Scientist: The target is a ribonuclease P protein component from unclassified Gammaproteobacteria: MPVTEDFPRAARLLRPSEFRRVFACRKVRQNRLFRIHLAPPPGPVKAGSARIGLAIARRAVRHAHDRNRIKRTVRESFRRRRGRVLPGDYVVTANPAAATASPTELRAALDHLWQSLELK

The starting binder is a nanobody, numbered sequentially along its chain: QVQLQESGGGLVQAGGSLRLSCAASGSITGLKKMGWYRQAPGKLRELVAAIKSSGSINYADSVKGRFTISRDNAKNTVYLQMNSLKAEDTAVYYCNAAFSNPHFSDEYWGQGTQVTVSS

Predicted structure:
């Protein structure tokens, strides 16, 4: 059974300092719709230790209901893949094109990015 | 991993010149583009100049004719020669390096170097 489909509170980045640490690594993987900021795990590595933070900016996605919809899509895509993704801390931001993308496009763009970050 | 080291920032009088350097090290095979972005307080980060591995160069309109980007391939270093500096050029300048493949791109950013242009 994949452990990866639980989304416990410990799998989330919640503190501003956690976000700052990820941004300070200055490494990004992106496609047309999303950017994933990457940091190595803060401690010993084990399966299922990938964590996610969301920073969907108003300047990229103007309407709150759209930001909330995108956030839910991001969480769902990560939940499905969390146990296979390389250990680390990830912050997801949206490119402006995400504001007008269909749900199918959003899911595909995220799945491609998470697949590129999976253990081989 | 790729590491970017910026240097050359500082305080300069209006009308003066500075030269910024950014050396790339680490796993640099496949590097497609290097360039400079800047961010002034309260403003968004904006492109200043970029040079592709093809040799193609792009400048922001606000710096054309005053700034020149160049690349030393042997040293994996890009330079930004900034002439005729104006107060509005005051910002933190960030080096950027991009790698692309058909599926995604990886970007690396420098820590930034402050450029301050005084009247």
């Amino acid at each position: 059974m994949p452990v990866t489909e639980d989304f416990p509170r410990a799998a989330r980045l919640l503190r501003p300092s956690e976000f700052r640490r990820v941004f300070a690594c200055r490494k990004v993987r992106q496609n047309r719709l999303f950017r994933i900021h990457l940091a190595p795990p803060p401690g010993p590595v084990k399966a299922g230790s990938a964590r996610i933070g969301l920073a969907i900016a108003r300047r990229a996605v103007r309407h709150a209901h759209d930001r909330n919809r995108i956030k839910r899509t991001v969480r769902e895509s990560f939940r499905r893949r969390r146990g296979r993704v390389l250990p680390g801390d990830y912050v997801v931001t949206a490119n402006p094109a995400a504001a007008t993308a269909s749900p199918t496009e959003l899911r595909a763009a995220l799945d491609h990015l998470w697949q590129s970050l999976e253990l081989k | 991993q790729v590491q970017l080291q910026e240097s050359g920032g500082g305080l300069v009088q209006a009308g003066g010149s500075l030269r910024l350097s950014c050396a790339a090290s680490g796993s640099i095979t496949g590097l497609k583009k290097m360039g400079w972005y800047r961010q002034a307080p309260g403003k968004l980060r904006e492109l200043v100049a970029a040079i592709k591995s093809s040799g193609s160069i792009n400048y922001a309109d606000s710096v054309k004719g005053r700034f020149t980007i160049s690349r030393d391939n042997a040293k994996n270093t890009v330079y930004l020669q900034m002439n005729s500096l104006k107060a509005e050029d005051t910002a933190v300048y960030y080096c950027n390096a991009a790698f692309s493949n058909p599926h995604f791109s990886d970007e690396y950013w420098g820590q930034g170097t402050q450029v301050t242009v005084s009247s």

Where do they meet?

Colleague: All structures and binding effects here are computed, not measured. The site spans the target's strand residues K27 to Q30, loop residues R26, N31 and R59, and helix residues H112, L113 and S116. The binder's CDR3 loop, including positions 101 to 108, lies along the strand, pairing backbone to backbone.

Scientist: Binder D106 rests against target R29 and forms a salt bridge with it. Is D106->Y worth synthesizing for tighter binding?

Colleague: No, it is predicted to bind far worse, with no reliable placement on the target. Tyrosine cannot balance the arginine's positive charge, which probably explains the loss.

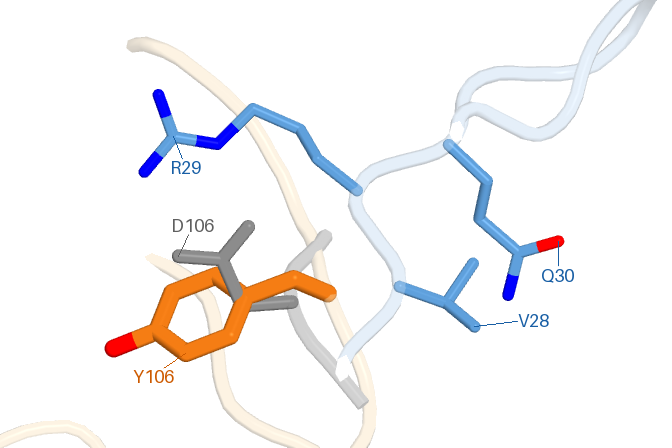
D106->Y near target V28, R29 and Q30, with the old side chain gray, the new orange and the target blue. Each close-up shows one of several predicted models, with close polar atoms joined by dashes; the discussion ignores those that don't recur across predictions.

Scientist: Binder E107 pairs with target V28's backbone, hydrogen-bonds to Q30 and salt-bridges R35, while Y108 lies against K27. How would you tag E107->I with Y108->R?

Colleague: Far worse in the prediction, with no settled pose. Arginine beside the target's lysine may be repelled, though either replacement could be responsible.

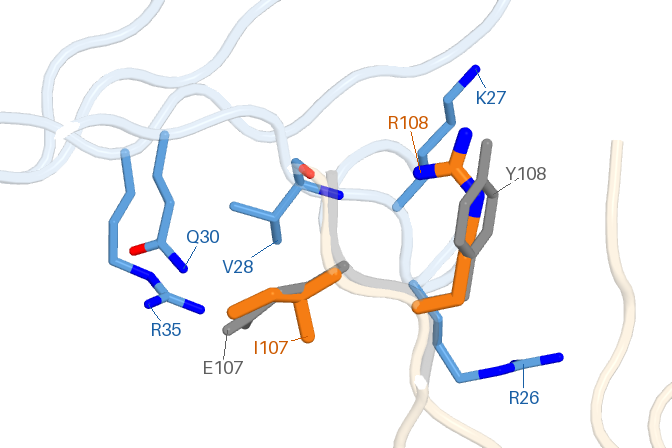
E107->I and Y108->R near target K27, V28, Q30 and R35.

Scientist: Binder F104 nestles against target R29 and S116. Does F104->L, with Y108->H beside K27, make a stronger partner?

Colleague: No, a much weaker one is predicted, and its position is uncertain. Both side chains shrink, perhaps covering less of the target's long basic side chains.

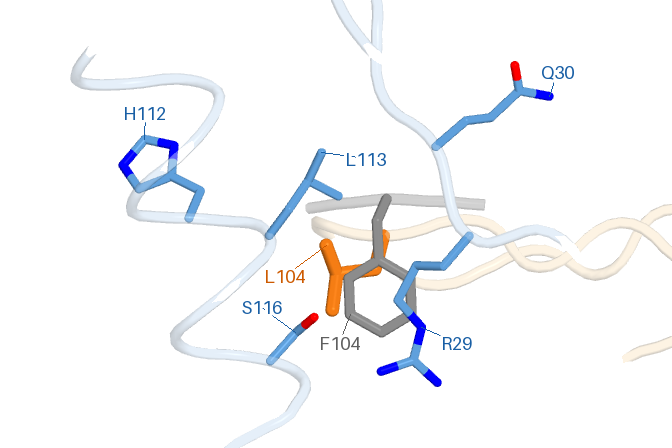
F104->L near target R29, H112 and S116.

Scientist: What would you expect from F104->I with Y108->A, at those same contacts?

Colleague: Expect much weaker binding; no convincing complex emerges. Losing both aromatic rings plausibly removes flat surfaces that suit arginine and lysine.

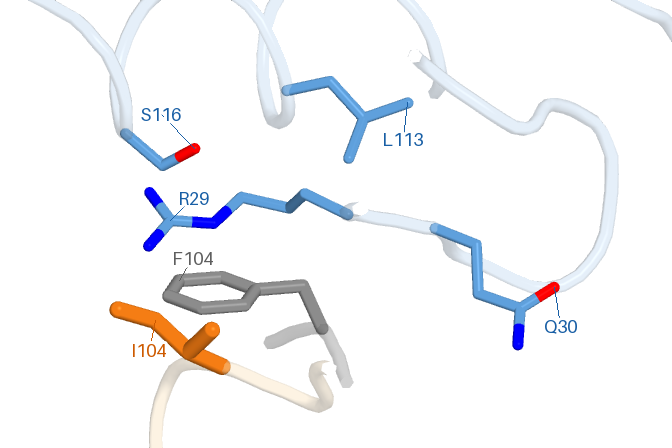
F104->I near target R29, L113 and S116.

Scientist: Binder S105 makes a backbone hydrogen bond with target Q30. Does S105->A, with Y108->L beside K27, make a better or worse binder?

Colleague: A far worse one, as modelled, without a dependable pose. Alanine keeps the backbone groups, so the missing hydroxyl at 105 or ring at 108 may be the cause.

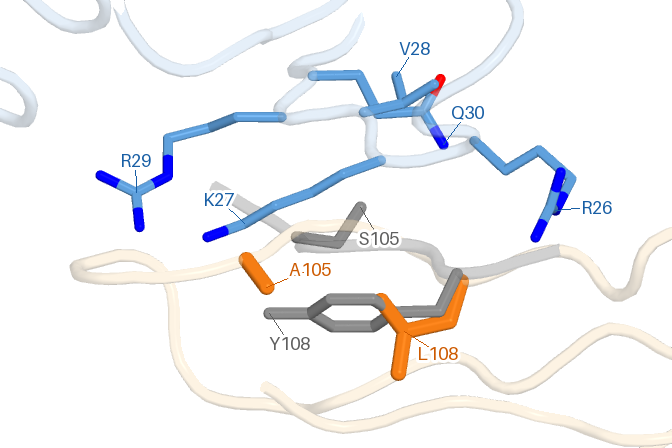
S105->A and Y108->L near target K27 and Q30.

Scientist: Should S105->I with D106->I, facing target Q30 and R29, go into affinity maturation?

Colleague: No, predicted binding falls sharply and the docking is unresolved. Removing the salt bridge could be enough, so the effect at 105 is unclear.

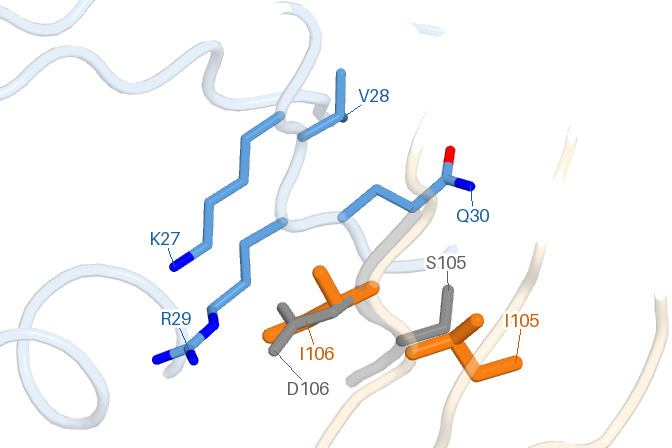
S105->I and D106->I near target R29 and Q30.

Scientist: Is E107->V alone worth making, given the glutamate's bonds to target V28, Q30 and R35?

Colleague: Yes, predicted binding improves, and this becomes the current lead. Valine keeps the V28 backbone bond and packs against Q30, giving up the polar side-chain contacts. Its branched shape favors strands, which may steady the pairing.

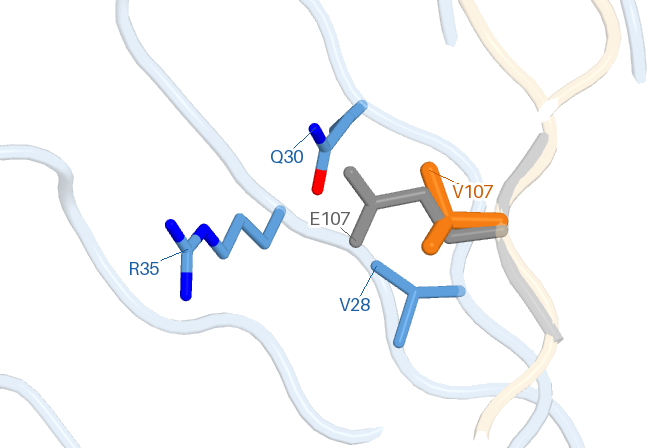
E107->V near target V28, Q30 and R35.

Scientist: Binder H103 only grazes target N31, while V107 meets V28 and Q30. Better, worse or tie for H103->D with V107->S?

Colleague: Computed to be far worse than the current lead, with no clear binding arrangement. Serine may support the strand less well than valine, but the aspartate could also contribute.

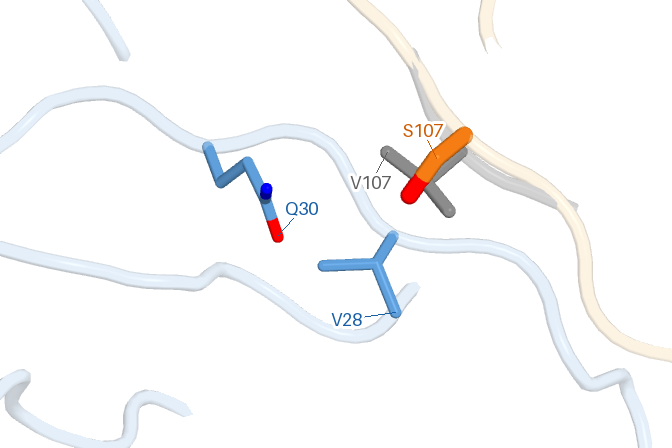
V107->S near target V28 and Q30.

Scientist: Binder F104 touches target R29 and S116, and D106 salt-bridges R29. Does F104->N with D106->W give a stronger partner?

Colleague: No, a far weaker predicted partner, with no trustworthy pose. R29 loses both its phenyl neighbor and its countercharge, and tryptophan apparently cannot compensate.

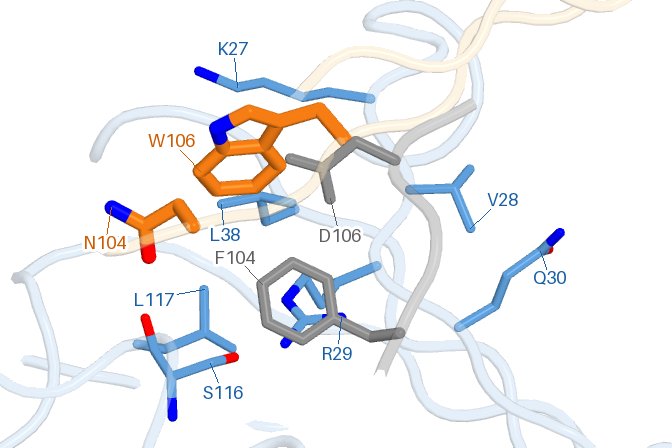
F104->N and D106->W near target R29 and S116.

Scientist: What do you expect from S105->T with Y108->W, where the old residues bond to target Q30's backbone and lean on K27?

Colleague: Stronger binding is expected, and both join V107 in the current lead. The contacts stay the same. Threonine may favor the strand while keeping a hydroxyl, and tryptophan offers lysine a broader ring, but neither can be credited alone.

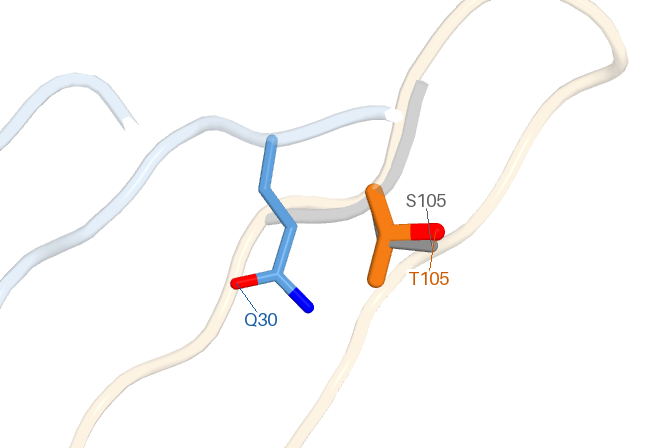
S105->T beside target Q30.

Scientist: Binder T105 now pairs with target Q30, next to the D106 bridge to R29. Is the binder better or worse with T105->I and D106->E?

Colleague: Much worse, by prediction, and not reliably placed. The negative charge survives, so glutamate's extra length or isoleucine's bulk and missing hydroxyl may be at fault.

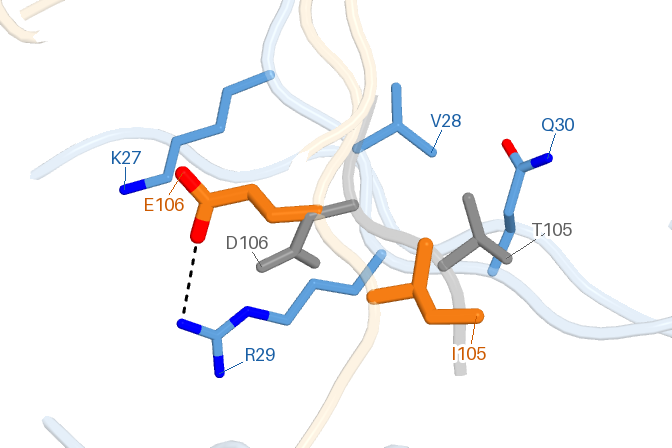
T105->I and D106->E near target R29 and Q30.

Scientist: In the current lead, V107 holds the backbone bond to target V28. Should the reversion V107->E go into maturation?

Colleague: No, it lowers predicted binding. Glutamate keeps that bond and regains the Q30 hydrogen bond and R35 salt bridge, so extra contacts do not guarantee a gain. Exposed polar pairs compete with water and may be worth less than valine's strand preference.

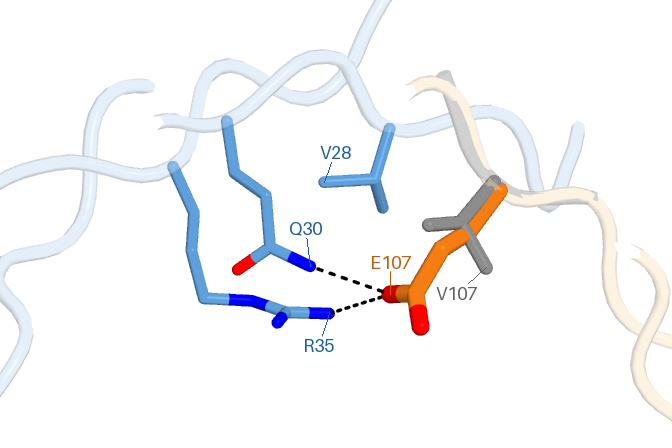
V107->E near target V28, Q30 and R35.

Scientist: Is T105->N worth synthesizing, at the backbone bond to target Q30?

Colleague: No, modelled binding is far poorer, with no stable placement. This single replacement shows that the side chain matters even where the contact is through the backbone. Asparagine's low strand preference is a plausible reason.

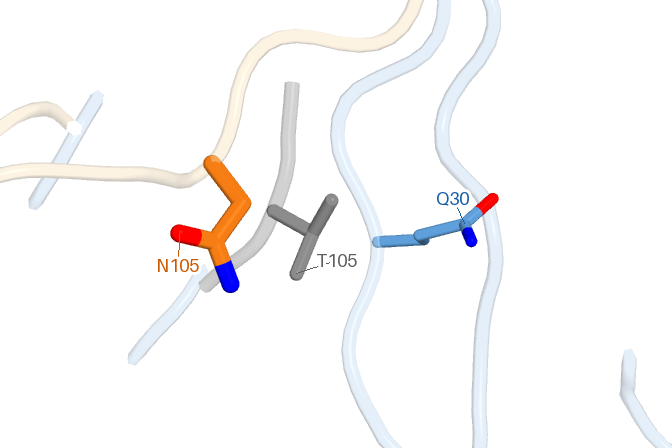
T105->N beside target Q30.

Scientist: How do you rate F104->N with V107->L, where the old residues meet target R29 and S116, and V28's backbone, respectively?

Colleague: Far worse in the model, with the pose left uncertain. The ring is gone, and leucine lacks valine's branch next to the backbone; either might matter.

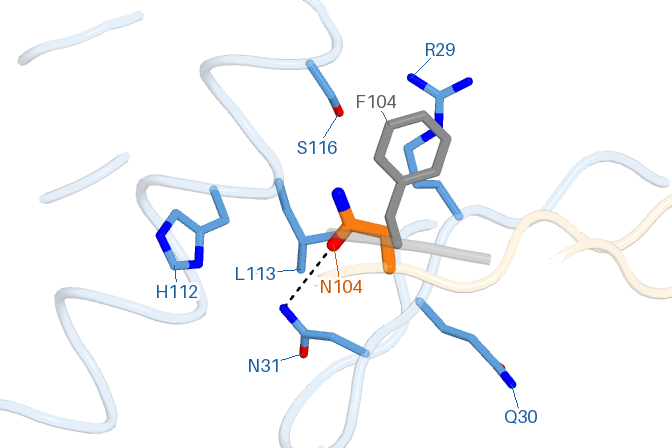
F104->N near target R29, H112 and S116.

Scientist: Binder I28 in CDR1 and N101 in CDR3 make no lasting target contact. Does I28->L with N101->G yield a stronger partner?

Colleague: Yes, a stronger one is predicted, and both enter the current lead. Neither new residue touches the target consistently, so contacts don't explain it. Glycine might ease the turn in CDR3, but the two effects cannot be separated.

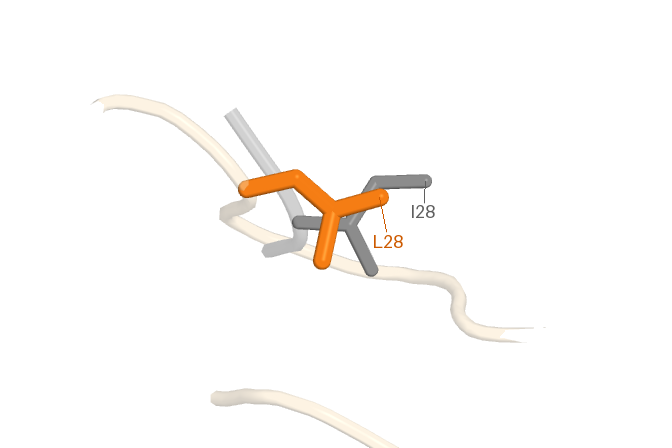
I28->L, with no target residue close enough to draw.

Scientist: What would you expect from T105->G with D106->H, at the backbone bond to target Q30 and the salt bridge to R29?

Colleague: Expect far weaker binding, without a credible pose. Glycine probably loosens the paired strand, and histidine removes the negative charge.

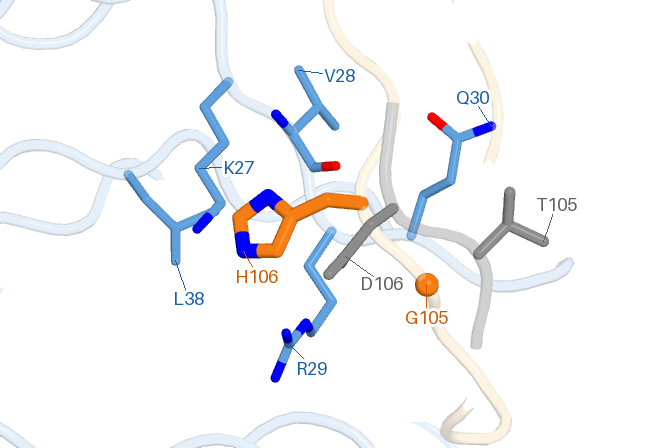
T105->G and D106->H near target R29 and Q30.

Scientist: Which design comes out best overall?

Colleague: The one carrying I28->L, N101->G, S105->T, E107->V and Y108->W, predicted to bind far better than the start, with a confidently modelled interface: QVQLQESGGGLVQAGGSLRLSCAASGSLTGLKKMGWYRQAPGKLRELVAAIKSSGSINYADSVKGRFTISRDNAKNTVYLQMNSLKAEDTAVYYCNAAFSGPHFTDVWWGQGTQVTVSS

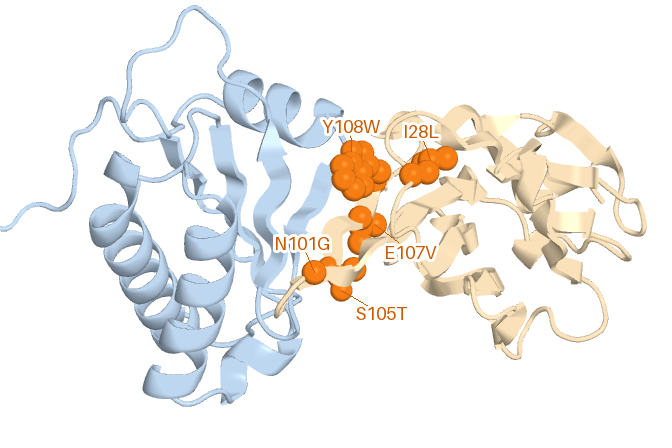
The whole final complex, with the target pale blue, the binder pale orange and changed side chains as orange spheres.

Scientist: What does this target want from a binder?

Colleague: The predictions favor a strand paired with the target's backbone: binder T105 with Q30, V107 with V28, and framework W109 with R26. Small, branched side chains appear to suit 105 and 107. They also favor aspartate at 106 against R29, and aromatic rings at 104, against R29 and S116, and at 108, against K27, although those rings are only ever changed alongside other residues. Around the edges, binder H103 touches target H112, L44 touches R59, and Q111 touches R26.

The predictions argue against losing the aspartate or the rings, placing asparagine at 105, or trading valine at 107 for glutamate just to gain a salt bridge.